User: The target is a metallo-beta-lactamase domain-containing protein from Pseudomonadota, and the starting design is a 65-residue minibinder.

Target: MPGQMILQIWDVQHGACTMLTHESENGEQGRLAMIDSGDNGLTGWKPSTYIKRQLRRNVLDYLFITNADLDHISDLNNLWREGISVSSFYRNCSVSPEVLRIIKEANGELTDDIERYLALHNDYVYPLDAPFDQNMGGITATTFFNPYPRFYDTNNLSLVVFFEFGPFKILFPGDLEEDGWLAMLEQPAFRDRLADTTVLVASHHGRTNGYCQRIFDYFEPQVVVISDKSIVHTTQKPQYQYAAADNGVLVSNTTRRRRCLTTRKDGWILFKVSETGEYTVTTEYDG

Starting design: MILKLKKNGKEVELPVDEDLESVEVDVLHIFITKSGSLIIIDEDGKAYKVNLPEEEMEEVKKELE

In silico complex, binder last:
Amino acid sequence: MPGQMILQIWDVQHGACTMLTHESENGEQGRLAMIDSGDNGLTGWKPSTYIKRQLRRNVLDYLFITNADLDHISDLNNLWREGISVSSFYRNCSVSPEVLRIIKEANGELTDDIERYLALHNDYVYPLDAPFDQNMGGITATTFFNPYPRFYDTNNLSLVVFFEFGPFKILFPGDLEEDGWLAMLEQPAFRDRLADTTVLVASHHGRTNGYCQRIFDYFEPQVVVISDKSIVHTTQKPQYQYAAADNGVLVSNTTRRRRCLTTRKDGWILFKVSETGEYTVTTEYDG
Amino acid sequence: MILKLKKNGKEVELPVDEDLESVEVDVLHIFITKSGSLIIIDEDGKAYKVNLPEEEMEEVKKELE
Repeated sequence: MPGQMILQIWDVQHGACTMLTHESENGEQGRLAMIDSGDNGLTGWKPSTYIKRQLRRNVLDYLFITNADLDHISDLNNLWREGISVSSFYRNCSVSPEVLRIIKEANGELTDDIERYLALHNDYVYPLDAPFDQNMGGITATTFFNPYPRFYDTNNLSLVVFFEFGPFKILFPGDLEEDGWLAMLEQPAFRDRLADTTVLVASHHGRTNGYCQRIFDYFEPQVVVISDKSIVHTTQKPQYQYAAADNGVLVSNTTRRRRCLTTRKDGWILFKVSETGEYTVTTEYDG
Repeated sequence: MILKLKKNGKEVELPVDEDLESVEVDVLHIFITKSGSLIIIDEDGKAYKVNLPEEEMEEVKKELE
């Protein structure tokens, strides 16, 4: 069987946590990437425990943190306490650890997870020996961010990540708000990368202030994913469904085609992608 | 230290401690945090944290609008 990209968006309530690896044709799992380290405060599920106990790994090869807010890093200190080393750390490096500490301290938001983030941010100042694009079985990652000090809020400073495998492309925009999206669209390279994006993860958990209609001038996603919780005031699902392609995608564990998936109703969401870009979507629940 | 804040063609002097040393600050952003601190970010991205009574912080912001 040809190798495949395995990407799983976990149900972490109003947080974010995605894991990504390449599985070889022999079924062997490659290097592990994770996008955000939110945990599920309701069920107690933690990416650190999953990595350590289920995957039996002591190394997280690539960690992408889209923004240093609690819902994106709530398991970060526990990752360290479990003895899981992080080989590469991707973040918006235009905002220094010193400035971020001032902002977080002034807001009374210095937690153990923030302190862990600041330590990682301070320690990872240059590329490591095993770059993502050469070590993930043909999966590539492209990052963008709005620079500090043009923005000073963590939402609009989000690290934005595209992952590609063959023609398949998924976009993780963190918590960009509309102004952050519009500033990102000023970058020609970002506009070029938006083209032919297959899957959009909705910015800011699908909240109104994370919706930007202008991005859909550049692509039509086949499906949109919202990482949200059951008591959420997420009212933009209809707008995202309208933006997605009319036929949607078949959710393989069901009989339905969907234009929008949510972790609150669907649980975890799993993409398996061939090198030709064909993919399947499965969900934890028949949402 | 005395911060000489400049924005929109306006200037405000803000003493922040007993030291009479002054620093010119070309203000890019100025905001009050929910914990009650005034944060000033200059055009080079350097951040200054100042603790003042709330009405004084609002006056500084208004003077630079």

How does the design sit?

Advisor: The structures and all changes in binding are computed, not measured. The binder lays three strands across two target patches. At a target loop, binder Leu28 rests on Pro149, Phe31 on Tyr152, and Ile41 on Tyr148 and Tyr152. Binder His29 also touches Tyr152 and hydrogen-bonds to the backbone of Pro149 and Arg150, while the backbone of binder Gly45 bonds to Tyr148.

Along a target helix, binder Ala47 meets Val99 and Ile102, while binder Ile39 and Lys49 lean on Ala106. Binder Thr33 and Ser35 hydrogen-bond to the Ala106 backbone and touch its neighbor Asn107.

User: What does the first round, with the binder substitutions Ser35Ala/Ile39Glu/Lys49His, do?

Advisor: Predicted binding is reduced, so the starting design remains the running best. The variant cannot be placed reliably. Alanine lacks the hydroxyl that bonds to target Ala106, and glutamate brings charge to a nonpolar contact; either could hurt, as could the histidine.

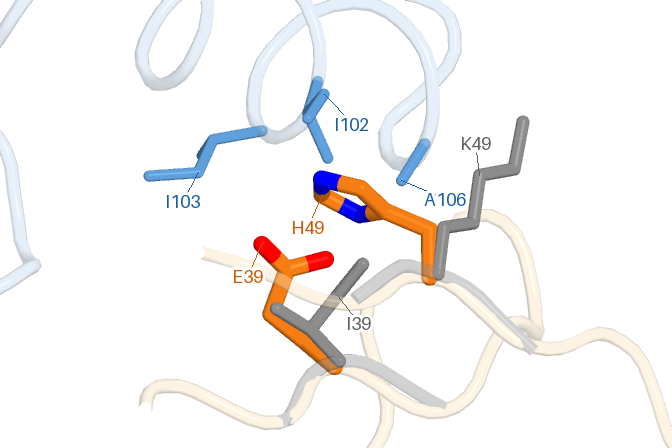
Lys49His and Ile39Glu are overlaid on the earlier pose near target Ile102, Ile103 and Ala106, with old side chains gray, new ones orange and target residues blue. Here and below, any dashes link polar atoms that lie close in one sampled model; the text follows the consensus of the predictions, so the two can differ.

User: What about Lys61Val?

Advisor: Predicted binding is essentially unchanged, and the substitution is not kept. Neither side chain at this helical position holds a contact with the target.

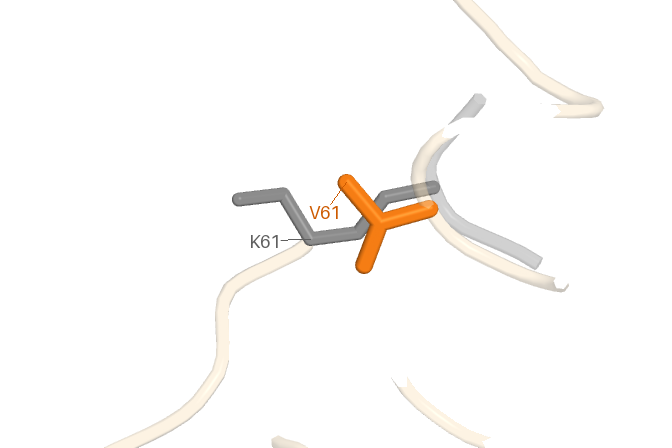
Lys61Val is shown with no target residue close enough to draw.

User: And Ile39Asn/Gly45Glu/Ala47Met/Lys49Arg?

Advisor: The set is computed to be unfavorable and is dropped. No dependable pose emerges. Larger side chains at 45 and 47 might crowd target Tyr148, Val99 and Ile102, and asparagine may suit the Ala106 methyl less well than isoleucine.

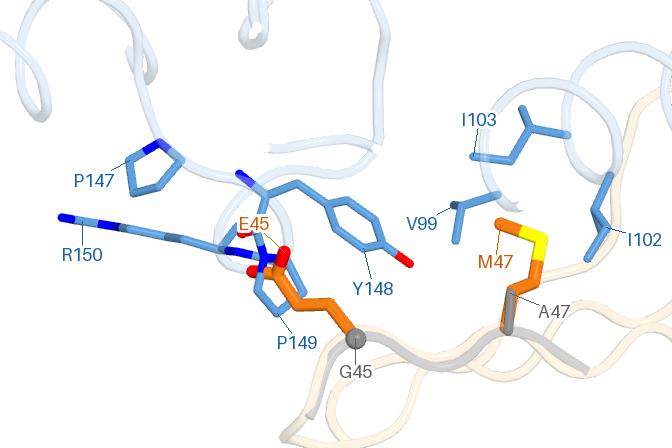
Gly45Glu and Ala47Met are overlaid on the earlier pose near target Val99, Ile102 and Tyr148.

User: How does Thr33Gly fare?

Advisor: The modelled interface improves greatly, making this the running best. Glycine gives up threonine's hydrogen bond and only grazes target Ala106 and Asn107, but the adjoining binder loop gains contacts. Its Lys34 forms a backbone-to-backbone hydrogen bond with Ala106 and settles against Asn107, while its Ser35 trades contact with Asn107 for a bond to the target Glu105 backbone. Removing a side chain from the strand probably lets the loop approach the end of the helix.

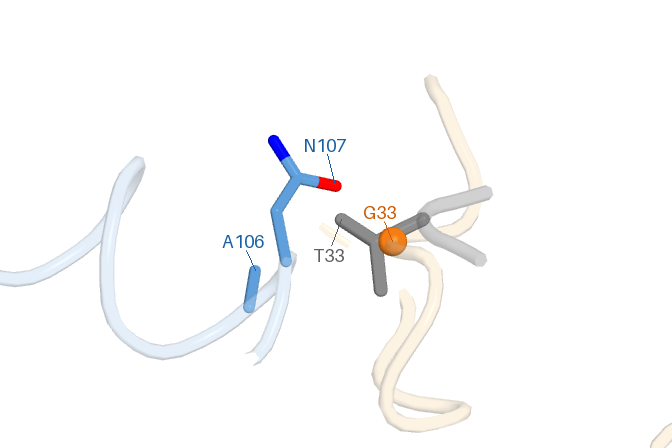
Thr33Gly appears beside target Ala106 and Asn107.

User: What follows from Leu52Met?

Advisor: It is computed to be neutral, so leucine stays. This loop position has no lasting target contact with either residue.

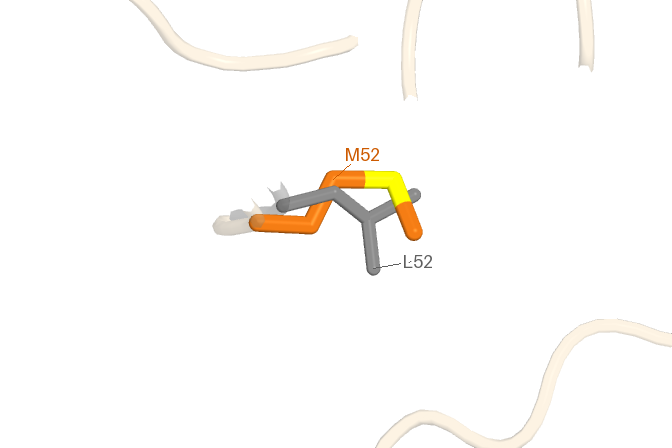
Leu52Met has no target residue within drawing range.

User: And Lys49Leu?

Advisor: It is predicted to destabilize the complex and is not adopted. In the running best, binder Lys49 forms a salt bridge with target Glu105. Leucine touches target Ile102 instead, which apparently does not repay the lost charge pair here.

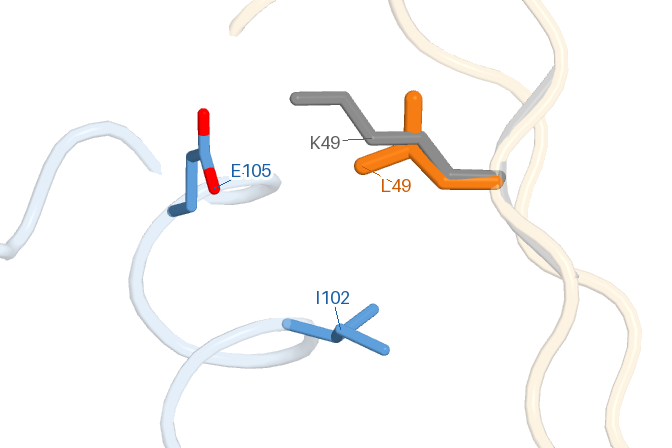
Lys49Leu is shown with target Ile102 and Glu105.

User: What does Ser35Thr/Val50Ile/Glu63Lys do?

Advisor: Predicted binding is improved, and all three carry forward. Only position 35 steadily meets the target. Threonine keeps the hydrogen bonds to target Ala106, loses those to the Glu105 and Gly108 backbone, and adds packing against Asn107. Its extra methyl may give a closer fit, though this round does not separate the substitutions.

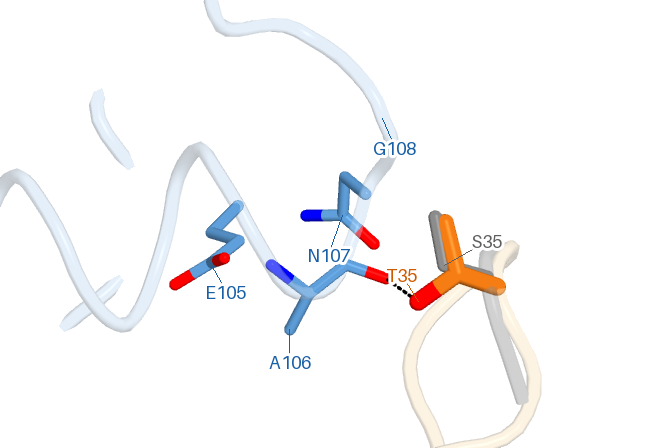
Ser35Thr sits by target Glu105, Ala106, Asn107 and Gly108.

User: How about Glu18Gln/Asp19Asn/Ile39Val/Lys49Leu?

Advisor: This combination is predicted to stabilize the complex and becomes the running best. Binder Leu49 again forfeits the salt bridge, but now lies against target Ile102, Glu105 and Ala106, while the smaller binder Val39 only brushes the helix. Binder Ser37 gains contact with Ala106, and binder Lys34 forms a salt bridge with target Glu109.

Leucine alone was computed to be unfavorable, so its surroundings seem to matter: Val39 may make room for it, and Thr35 is now present too. Binder positions 18 and 19 hold no target contact, though removing their charges could contribute.

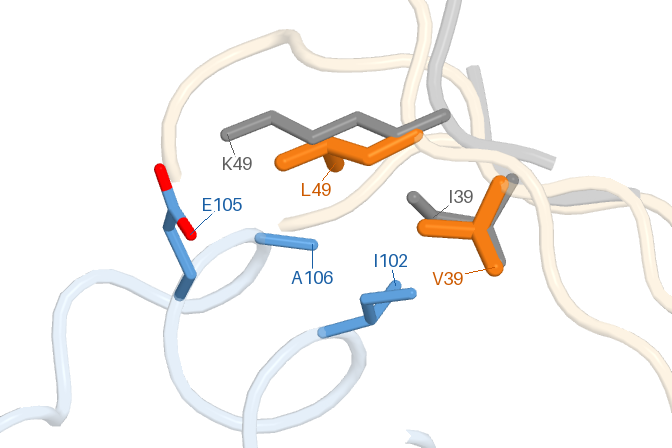
Lys49Leu and Ile39Val face target Ile102, Glu105 and Ala106.

User: What happens with Leu14Ile/Ser22Ala/Glu54Leu?

Advisor: The modelled interface deteriorates, and the set is discarded. None of these positions steadily touches the target before or after. Binder Ser37 loses its contact with target Ala106, but the contacts do not explain why.

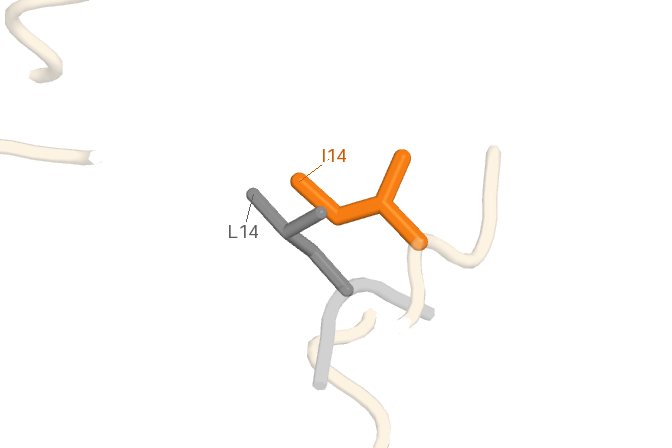
Leu14Ile appears with no target residue near enough to show.

User: And Lys34Thr/Thr35Leu/Glu43Phe/Gly45Leu?

Advisor: Predicted binding is sharply reduced, so the running best stands. The variant's placement is uncertain. It removes the charge that pairs with target Glu109 and the hydroxyl that bonds to Ala106, and adds bulk near target Pro149 and Tyr148. Any of these could matter.

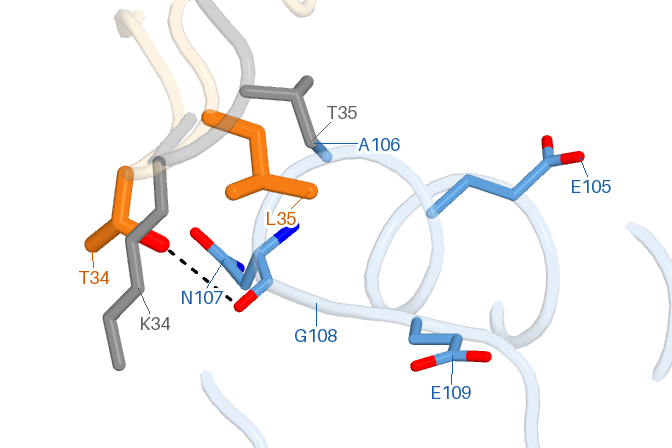
Thr35Leu and Lys34Thr are shown along target Glu105 through Glu109.

User: What of Phe31Gln/Lys34Phe/Ile41Val/Glu43Arg?

Advisor: This is computed to be strongly unfavorable and is left behind. Without a trustworthy pose, causes are guesses: the changes at 31 and 41 may thin the nonpolar cover on target Tyr148 and Tyr152, and phenylalanine at 34 cannot form the salt bridge.

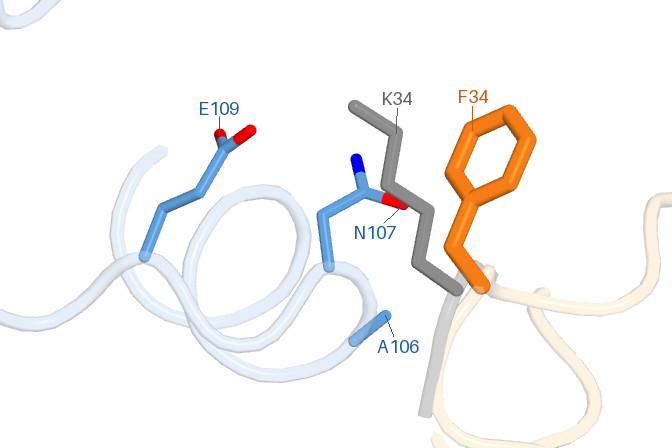
Lys34Phe is overlaid on the earlier pose beside target Ala106, Asn107 and Glu109.

User: How does Val25Ile/Asp44Ser/Asn51Lys do?

Advisor: Predicted binding stays about level, and none is kept. These positions make no persistent target contact in either form. Binder Ser37 again leaves target Ala106, suggesting that this loss alone does not explain the Leu14Ile/Ser22Ala/Glu54Leu result.

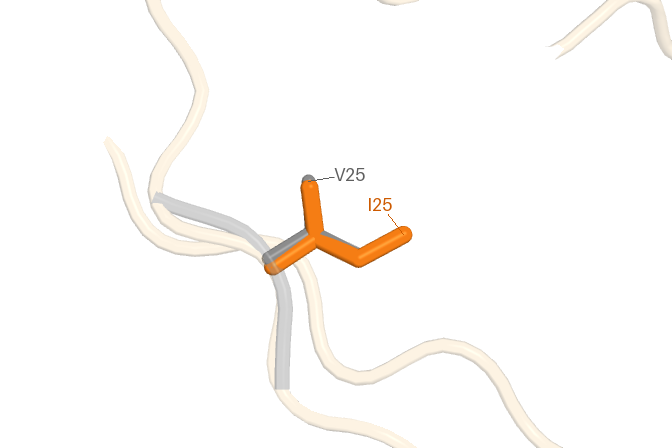
Val25Ile is pictured without any nearby target residue.

User: And Gly33Asp?

Advisor: The modelled interface deteriorates severely, so glycine stays. No reliable pose is found. Aspartate would put bulk and charge where glycine skims target Ala106 and Asn107. Together with the threonine result, this suggests that the position needs empty space.

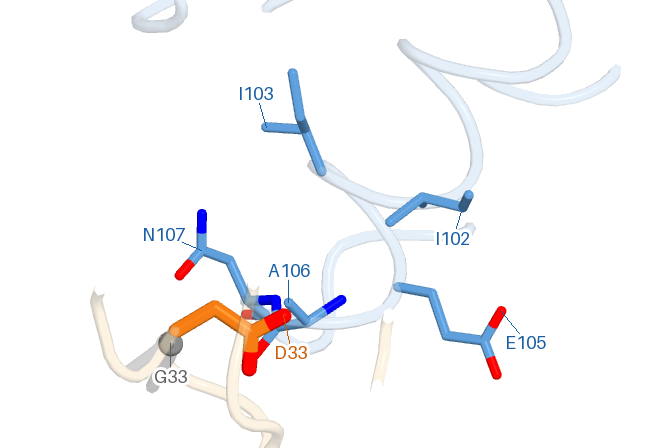
Gly33Asp is overlaid on the earlier pose near target Glu105, Ala106 and Asn107.

User: What does Phe31Leu do?

Advisor: It is predicted to destabilize the complex, and phenylalanine is retained. Both residues contact target Tyr152, but a flat aromatic ring probably matches the tyrosine better than a smaller, branched side chain.

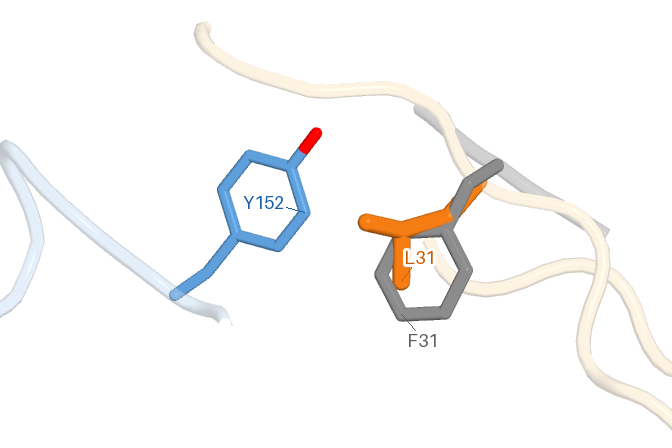
Phe31Leu lies next to target Tyr152.

User: How about Leu28Met/Phe31Val/Ile41Thr/Gly45Asp?

Advisor: Predicted binding is greatly reduced, and the set is rejected. The variant has no well-defined placement. All four original residues engage the target loop at Tyr148, Pro149 or Tyr152, so losing the ring and adding polarity plausibly disrupts that patch, though no single substitution can be blamed.

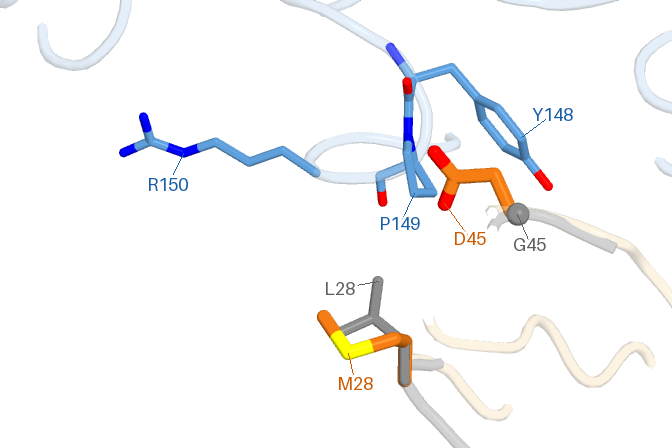
Gly45Asp and Leu28Met are overlaid on the earlier pose by target Tyr148, Pro149 and Arg150.

User: And Thr35Ser/Val39Ile/Leu49Lys/Lys63Glu?

Advisor: Restoring these starting residues is computed to be unfavorable, so the running best holds. Binder Ser35 regains its bonds to the target Glu105 and Gly108 backbone, Ile39 its packing on Ala106, and Lys49 its salt bridge to Glu105. However, leucine's broad contact disappears, along with binder Lys34's pairing with target Glu109 and binder Ser37's contact with Ala106. Overall fit around the helix seems to outweigh the recovered bonds.

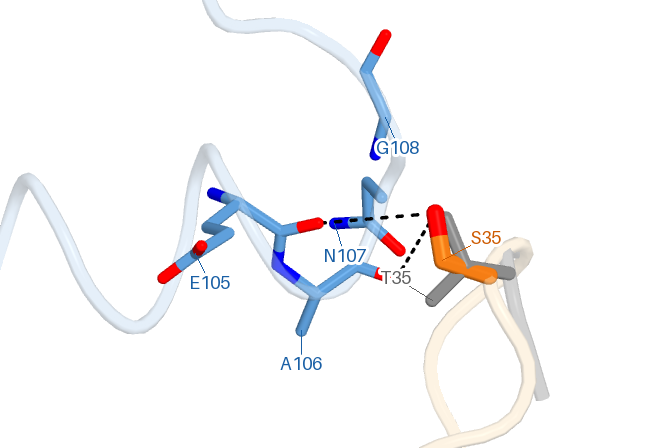
Thr35Ser is shown with target Glu105, Ala106, Asn107 and Gly108.

User: Which design is best overall, and what does this target want?

Advisor: The best carries Glu18Gln/Asp19Asn/Thr33Gly/Ser35Thr/Ile39Val/Lys49Leu/Val50Ile/Glu63Lys. Its predicted binding is greatly improved over the start, and its interface is modelled with confidence.

Final design: MILKLKKNGKEVELPVDQNLESVEVDVLHIFIGKTGSLVIIDEDGKAYLINLPEEEMEEVKKKLE

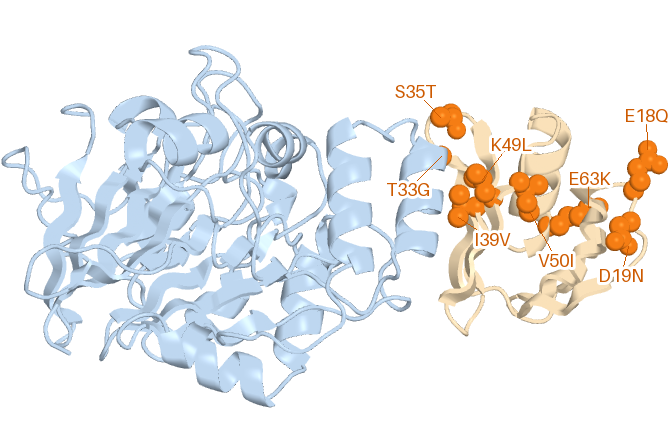
The final complex shows the target in pale blue and the binder in pale orange, with side chains that differ from the start as orange spheres.

At the target helix, the predictions favor a close backbone approach. Glycine at binder position 33 is the clearest preference, apparently letting the next loop hydrogen-bond to target Ala106. The favored binder also has Lys34 reaching target Glu109, Thr35 against Asn107, small residues at 37 and 47, and Val39 alongside Leu49, although their individual benefits are not isolated.

At the target loop, the predictions favor an aromatic ring at binder position 31 against Tyr152, accompanied by the binder's nonpolar Leu28 and Ile41 and hydrogen bonds from its His29 and the Gly45 backbone.

They disfavor threonine or aspartate at 33, leucine at 31, and swapping Lys49 for leucine in isolation. Every set that replaces Gly45 or makes position 39 polar also reduces predicted binding, though other substitutions accompany these. Changes confined to positions away from the interface bring no predicted gain.